# Editing a minibinder against an Enterococcaceae conjugal transfer protein

The target is a conjugal transfer protein from Enterococcaceae, possibly a single domain of it.

Target sequence: MVIIKNPTISSIPTKSKYKPKVSDSDDTVDAKTTEEIDSFLKRFFKLYPKTNEKKLSYYVTNRALKPINKEYQFLELTSSNYSIKNNQIITQISVKYLDPLTKTIQISEFNLVLQKFKNWIIVK

Starting binder sequence: NSEEEEEDEELLFMLLEIVKMLVSMLIRMEKHGHYSKKEVEAVYSLINNLQDRADELMERIEKSQ

The predicted pose of the binder on its target:
Amino acid sequence: MVIIKNPTISSIPTKSKYKPKVSDSDDTVDAKTTEEIDSFLKRFFKLYPKTNEKKLSYYVTNRALKPINKEYQFLELTSSNYSIKNNQIITQISVKYLDPLTKTIQISEFNLVLQKFKNWIIVK
Amino acid sequence: NSEEEEEDEELLFMLLEIVKMLVSMLIRMEKHGHYSKKEVEAVYSLINNLQDRADELMERIEKSQ
Repeated sequence: MVIIKNPTISSIPTKSKYKPKVSDSDDTVDAKTTEEIDSFLKRFFKLYPKTNEKKLSYYVTNRALKPINKEYQFLELTSSNYSIKNNQIITQISVKYLDPLTKTIQISEFNLVLQKFKNWIIVK
Repeated sequence: NSEEEEEDEELLFMLLEIVKMLVSMLIRMEKHGHYSKKEVEAVYSLINNLQDRADELMERIEKSQ
């Protein structure tokens, strides 16, 4: 039993990096909030390739993201990790896009901070 | 009605710029801790109210299209 926190069968490296930070109950996002964030991010990333500075300001503050003005097609959020810190949601997500010009799959990683007011806003 | 829609779009843009300023201010207020709970809550409430007004404007613009 050399595995410090788990029984003998689990993979070691990835678990220990997260344990100290996720043990706080404030780090856990409930199911309803997770659904809201998933819906918000899917809508946002469908619009993000096509949006301009003015429309981007509906979702983003502090110039946290810039318009890219590309004809990418949103396919899915391929991974998502949400945690709470100081009334903000810390997100680590991967977004799968199709580039129709090259017919290639693009996976873009984003680290975003969200905050909910009446509507969700990307603040970082 | 093109004139009313243009006025609504300008008002919406101004409102969203104000919301962005208030969100930035709130984040700084919470980080520094010089402000009372009531002051922070007032700014939070103001942001929510302005987003409600922005939602109403967006709905009106969409209906006029």

All structures and binding outcomes here are computational predictions, and none has been measured.

## The binder's second helix

Design 1 makes the edit Y44N in helix 2 of the starting binder, and predicted affinity is lower. A large aromatic ring gives way to a small polar amide. Neither sequence settles into a reliable position on the target, so there are no contacts to explain the difference. The starting binder remains the parent.

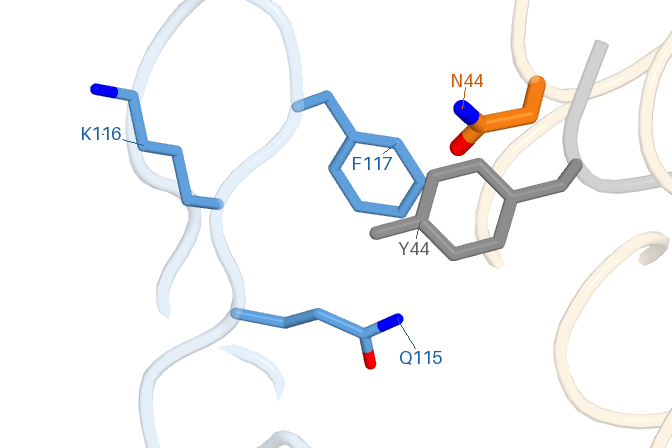
Y44N near target Gln115, Lys116 and Phe117, with the old side chain gray, the new one orange and target residues blue. Dashes in these pictures mark polar contacts in a single prediction; the description keeps to bonds found in a majority of the models.

Design 2 tries D55N, further along the same helix, and computed binding goes up. Where the parent has no dependable placement, this design docks with binder Asn55 hydrogen-bonded to Asn119 in a target loop. Asparagine is about the size of aspartate, but it is uncharged and can donate hydrogen bonds as well as accept them, which may suit this polar partner better. D55N is carried forward.

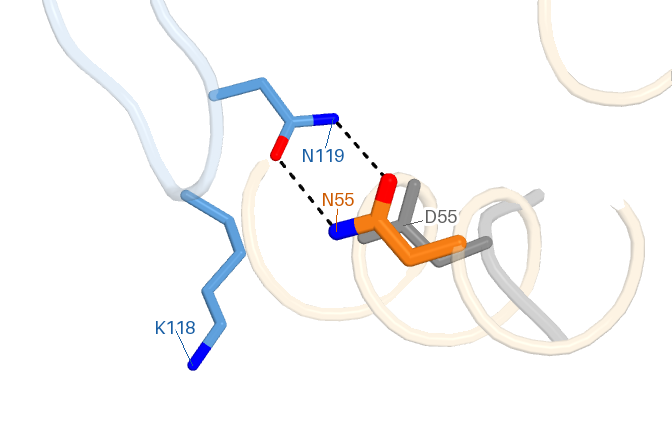
D55N beside target Lys118 and Asn119.

## Helix 1 and the surface around target Phe117

With E30D in helix 1, design 3 leaves predicted affinity about the same. Binder Glu30 only grazes target Gln115, and the shorter aspartate holds no lasting contact. So slight a touch apparently contributes little, and the parent stays.

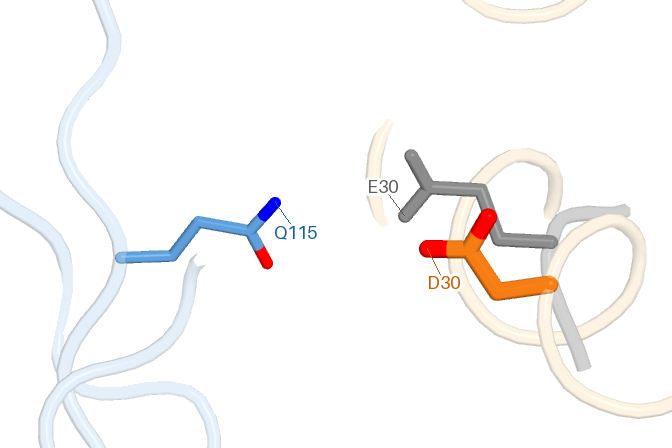
E30D near target Gln115.

Design 4 combines L26V+D52E, and predicted affinity is higher. In helix 1, the smaller Val26 rests against target Phe117 as Leu26 did, preserving a nonpolar contact with the ring. In helix 2, Asp52 lay against target Lys118 and formed a salt bridge with it, whereas the longer Glu52 only brushes that lysine. These contacts do not explain the gain, and neither edit can be credited alone. Both enter the new parent.

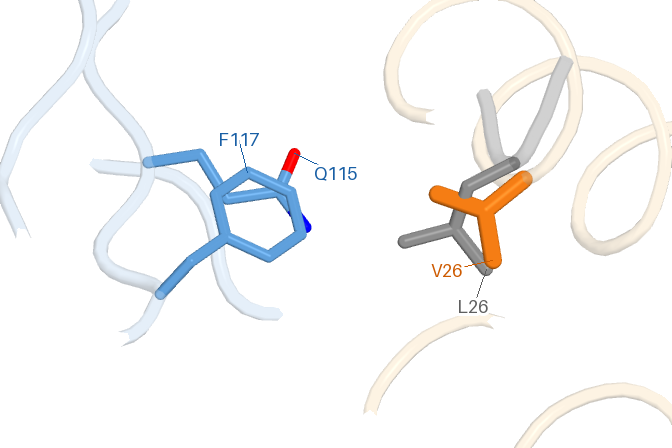
L26V, one edit of the pair, with target Gln115 and Phe117.

Computed binding holds about level in design 5, which carries K20T in helix 1. Binder Lys20 lies against target Ser57 and Thr61. The shorter threonine gives up Ser57 but stays against Thr61 and forms a hydrogen bond to its backbone. The loss and the gain may cancel, and the lysine's charge seems dispensable. The edit is not kept.

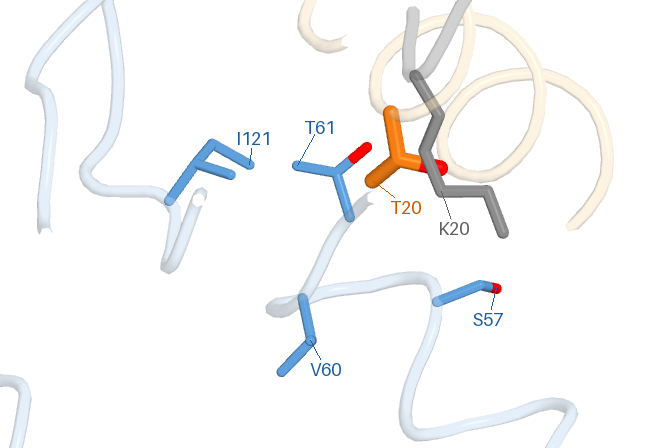
K20T among target Ser57, Val60, Thr61 and Ile121.

Design 6 introduces E30L, and computed binding goes down. Binder Glu30 lightly touches target Asn87 and Gln115, while leucine only skims Asn87. Elsewhere, binder Met58 comes to rest on target Tyr58, and binder Lys20 loses touch with target Ser57. Since aspartate is tolerated at position 30, the likelier problem is a greasy side chain beside polar amides, with little to bury itself against. The parent keeps Glu30.

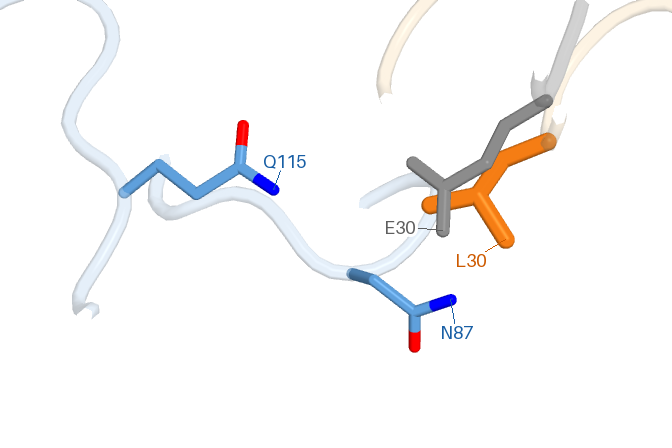
E30L near target Asn87 and Gln115.

Design 7 pairs Y44F+I47A in helix 2, and predicted affinity is far lower. In the parent, binder Tyr44 and Ile47 both press against target Phe117, and Tyr44 also forms a hydrogen bond with target Gln115. Phenylalanine lacks the hydroxyl for that bond, and alanine removes most of the isoleucine's nonpolar bulk. The variant has no reliable docked position. Either loss could be responsible, and the pair is dropped.

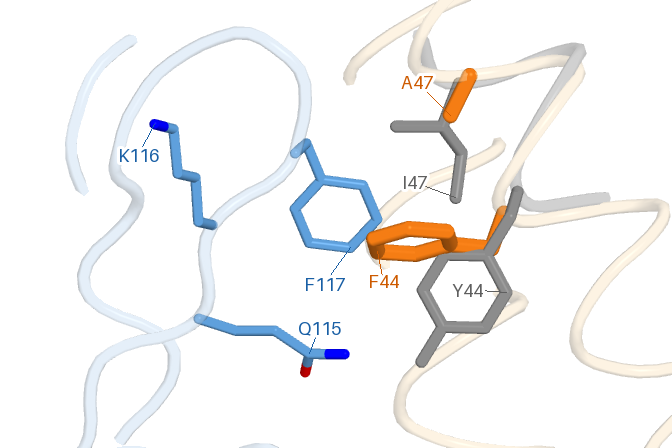
Y44F+I47A beside target Gln115, Lys116 and Phe117.

For V23R+N48W in design 8, computed binding goes down sharply. Binder Val23 in helix 1 and Asn48 in helix 2 both sit against target Phe117 in the parent, with Asn48 also hydrogen-bonded to the backbone of target Lys118. After the edits, no dependable complex is predicted. Arginine brings length and charge to a nonpolar contact, and tryptophan replaces a compact amide with a bulky ring system. Crowding is plausible at either position, though the effects cannot be separated. The parent is unchanged.

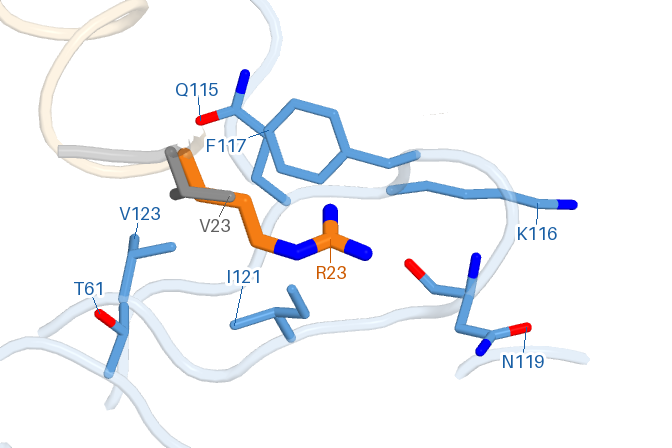
V23R, with the variant laid onto the earlier design's pose, among target Thr61, Gln115, Lys116, Phe117, Asn119, Ile121 and Val123.

## Target Ser57 to Thr61 and the neighbouring surface

Design 9 makes the edit K20H, and predicted affinity is far higher. Binder His20 retains the lysine's contacts with target Ser57 and Thr61 and adds hydrogen bonds to the backbone of Ser57 and Val60, where a target helix gives way to a loop. Threonine also reached the backbone in this region, but gave up Ser57. Histidine may do better because its flat, polar ring supplies close packing and hydrogen bonding together.

The rest of the interface shifts too, which may contribute. Binder Glu30 gains a hydrogen bond to target Asn87, binder Asn55 gains one to target Tyr58, and binder Asn48 settles against target Lys118. Binder Leu12 leaves target Tyr58, and binder Ser24 loses its hydrogen bond to target Asn62. This design becomes the parent.

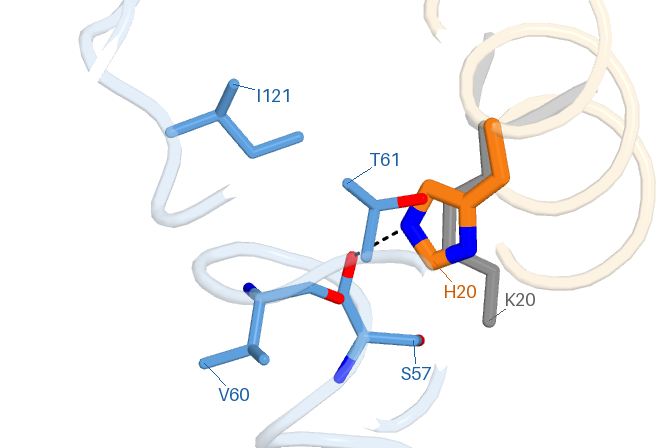
K20H among target Ser57, Val60, Thr61 and Ile121.

In design 10, V23L+E52D, computed binding goes down steeply. The parent has binder Val23 against target Phe117 and, in its current arrangement, a salt bridge from binder Glu52 to target Lys118. The variant cannot be placed with confidence. Earlier designs docked with Asp52, so suspicion falls on the larger leucine crowding position 23, although that edit is not tested alone. Neither edit is kept.

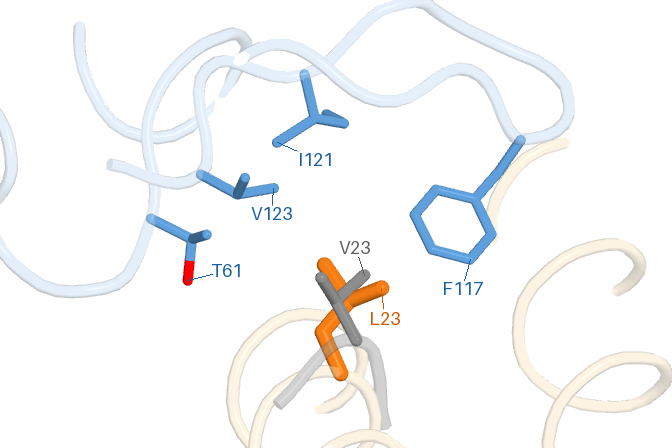
V23L, one edit of the pair, with target Thr61, Phe117, Ile121 and Val123.

## From the binder's ends to target Val123 and Lys54

Design 11 places E5L near the start of helix 1, and predicted affinity is essentially unchanged. Neither glutamate nor leucine keeps any contact with the target, so the added nonpolar surface has no partner. The parent stays.

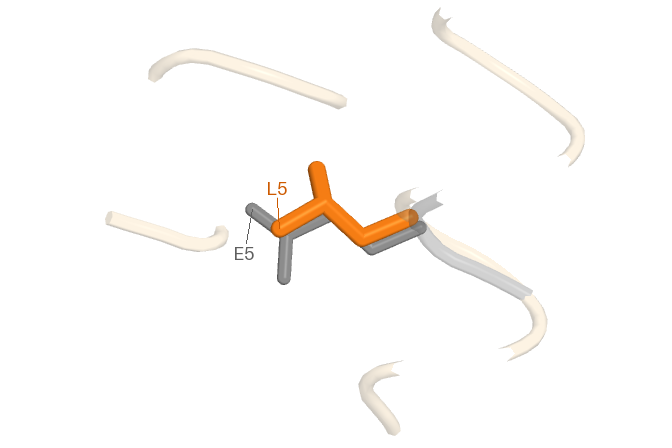
E5L, with no target residue close enough to be drawn.

K63A, near the end of helix 2 in design 12, also leaves computed binding about where it was. Binder position 63 is clear of the target with either side chain, and removing its positive charge makes no evident difference. The edit is set aside.

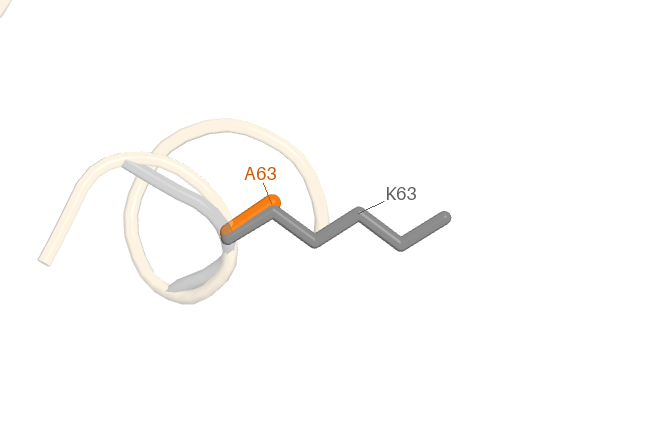
K63A, with no target residue near enough to show.

Design 13 tries H32R in helix 1, with no real change in predicted affinity. Binder His32 makes no persistent contact with the target, and arginine finds none despite its longer reach. The parent keeps its histidine.

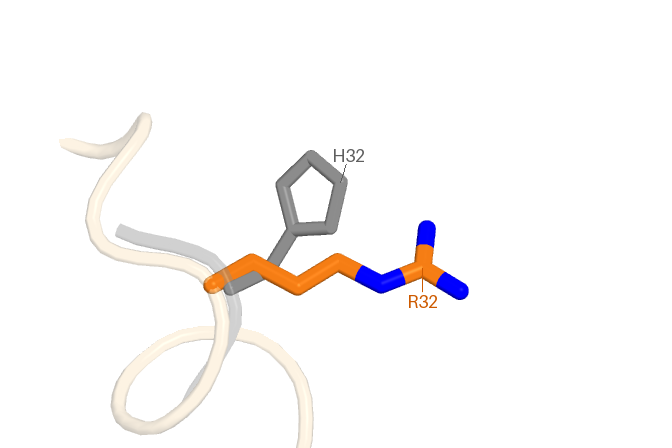
H32R, with no target residue within drawing range.

With I27K in design 14, computed binding goes down by a large margin. Binder Ile27, in helix 1, rests against target Val123 in a match of nonpolar side chains. Lysine makes only glancing contact with target Asn62, Gln88, Gln115 and Val123. Binder Val26 also comes off target Phe117, and binder Glu30 loses its hydrogen bond to target Asn87. A flexible, charged side chain probably fails to fill the isoleucine's place and loosens this stretch of helix. Ile27 stays.

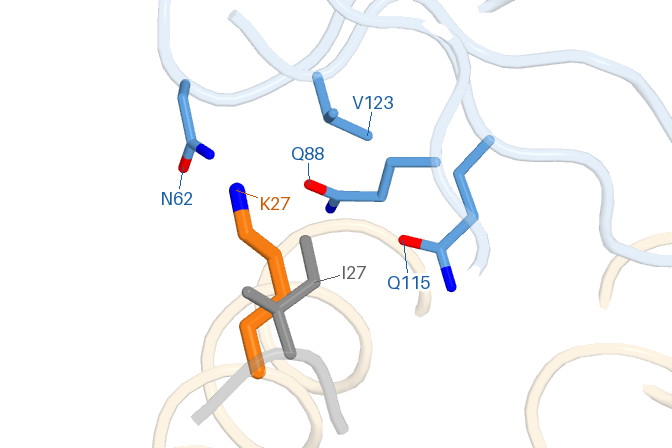
I27K among target Asn62, Gln88, Gln115 and Val123.

Design 15 carries F13E+E30H, both in helix 1, and predicted affinity is lower. Binder Phe13 lies against target Lys54, whose long hydrocarbon stem can support an aromatic ring. Glutamate, despite its complementary charge, hardly reaches that lysine. At binder position 30, a faint touch from histidine replaces the hydrogen bond to target Asn87, and binder Val26 again parts from target Phe117. The cost cannot be assigned to one edit, and both are dropped.

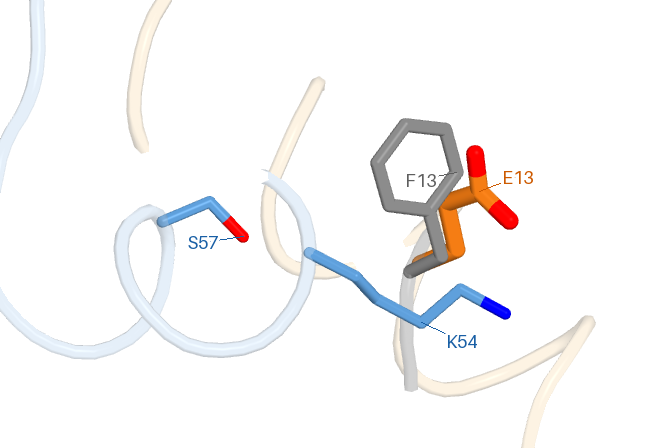
F13E, one edit of the pair, with target Lys54 and Ser57.

## Target Asn87 and the loop at Lys118 and Asn119

Design 16 makes the edit E52V, and computed binding is about the same. The salt bridge from binder Glu52 to target Lys118 disappears, and valine leans against the lysine instead. Nonpolar contact seems able to stand in for the charge pair, which may be worth little if it is exposed to water. The parent retains Glu52.

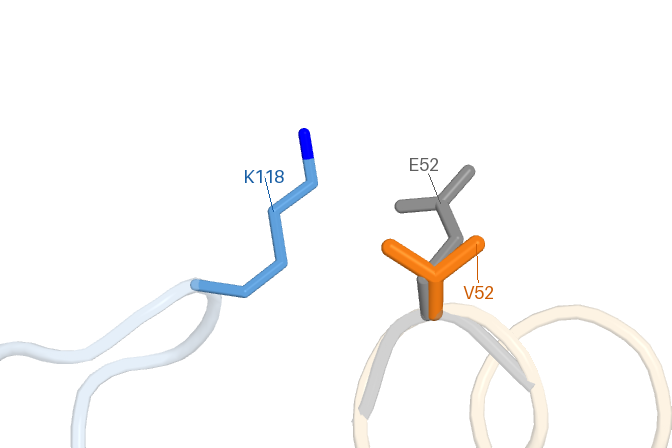
E52V beside target Lys118.

Predicted affinity hardly moves with E30N in design 17. Binder Glu30 forms a hydrogen bond with target Asn87, while the shorter asparagine has no stable contact, so that bond appears to add little. Together with the aspartate and leucine results, this suggests that staying polar matters more here than reaching a particular partner. The edit is not carried forward.

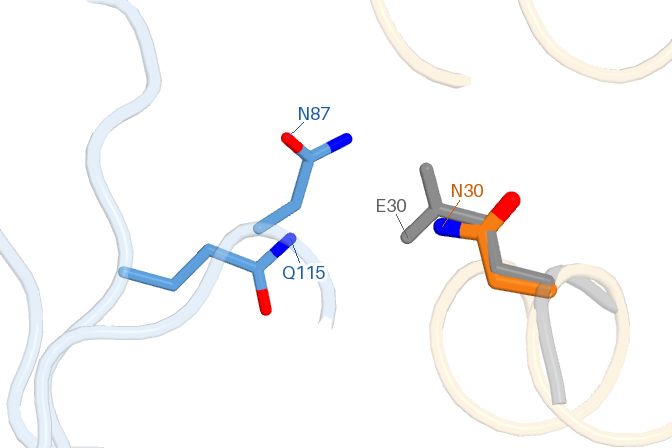
E30N near target Asn87 and Gln115.

Design 18 introduces Q51R in helix 2, and computed binding goes down. Binder Gln51 fits against target Lys118 and Asn119 and forms hydrogen bonds to their backbone. Arginine keeps the backbone bond to Asn119 but leaves Lys118, bonding to the backbone of target Tyr58 and lying against Tyr58 and Ile121.

Other contacts rearrange around it. Binder Glu9 gains a salt bridge to target Lys54, and binder Ala54 and Asn55 settle against target Tyr58. However, binder Phe13 leaves Lys54, and Asn55 loses its hydrogen bonds to Tyr58 and Asn119. The longer side chain seems to disturb a well-matched polar network, at a cost the new contacts do not repay. Gln51 stays.

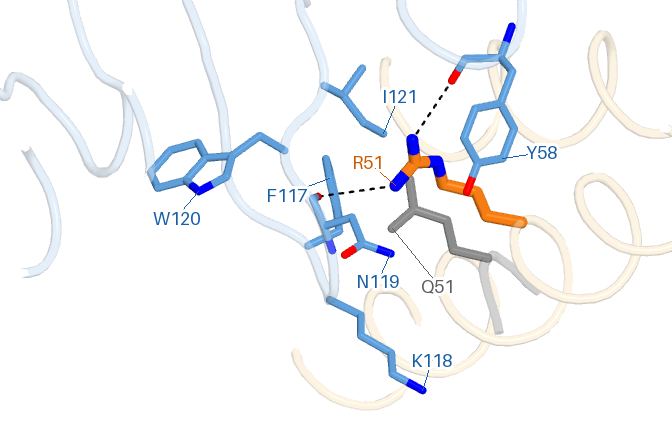
Q51R among target Tyr58, Phe117, Lys118, Asn119, Trp120 and Ile121.

Design 19 tries N55S, and predicted affinity is lower. Like binder Asn55, serine forms hydrogen bonds with target Tyr58 and Asn119, so the contacts do not explain the decline. The longer amide may simply meet these partners with better geometry. The parent keeps Asn55.

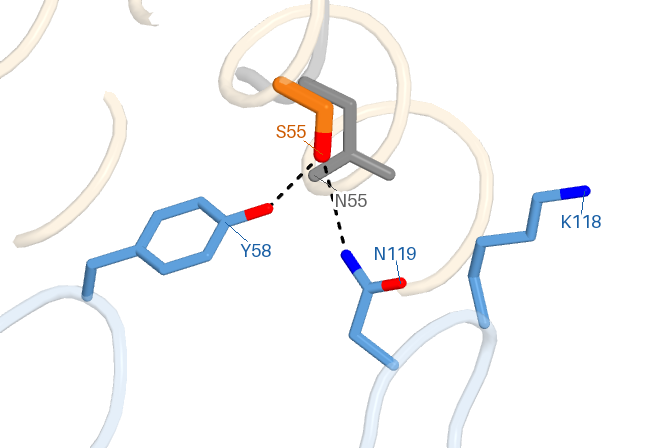
N55S with target Tyr58, Lys118 and Asn119.

## The whole interface

The best design overall is design 9, which carries K20H+L26V+D52E+D55N. Its predicted affinity is far higher than that of the starting binder, and its interface is modelled with confidence.

Final binder sequence: NSEEEEEDEELLFMLLEIVHMLVSMVIRMEKHGHYSKKEVEAVYSLINNLQERANELMERIEKSQ

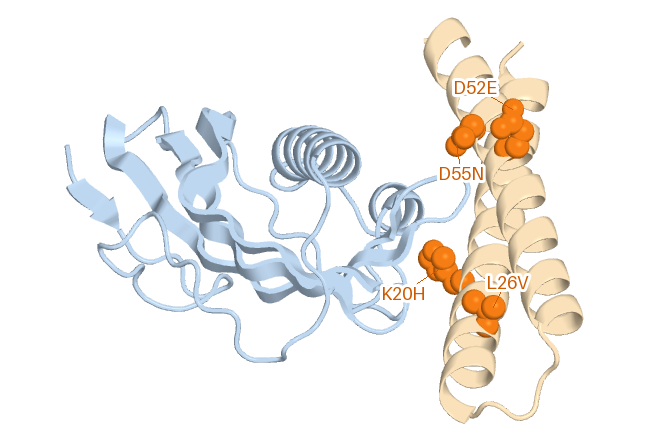
The whole final complex, with the target pale blue, the binder pale orange and side chains that differ from the start as orange spheres.

The predictions favor a close nonpolar fit around target Phe117, supplied by binder Val23, Val26, Tyr44 and Ile47, with Ile27 against target Val123. Tyr44 also offers its hydroxyl to target Gln115. Adding charge or bulk to this cluster, or trimming positions 44 and 47, goes with lower predicted affinity, although much of that evidence comes from paired edits.

Around the cluster, the predictions favor polar side chains of the right reach. Binder His20 meets the target backbone at Ser57 and Val60, and outperforms lysine and threonine. Binder Asn48 and Gln51 bond to the backbone of the loop holding target Lys118 and Asn119, while Asn55 links Asn119 with target Tyr58. Arginine at 51 and aspartate or serine at 55 are disfavored. Binder Leu16 and Met58 add nonpolar contact with target Tyr58, though neither is edited here, and binder Phe13 lies along target Lys54.

There is more freedom at binder position 52, which accepts glutamate or valine, and at position 30, which accepts glutamate, aspartate or asparagine but disfavors leucine. Positions 5, 32 and 63 stay clear of the target, and the edits tried there leave computed binding about the same.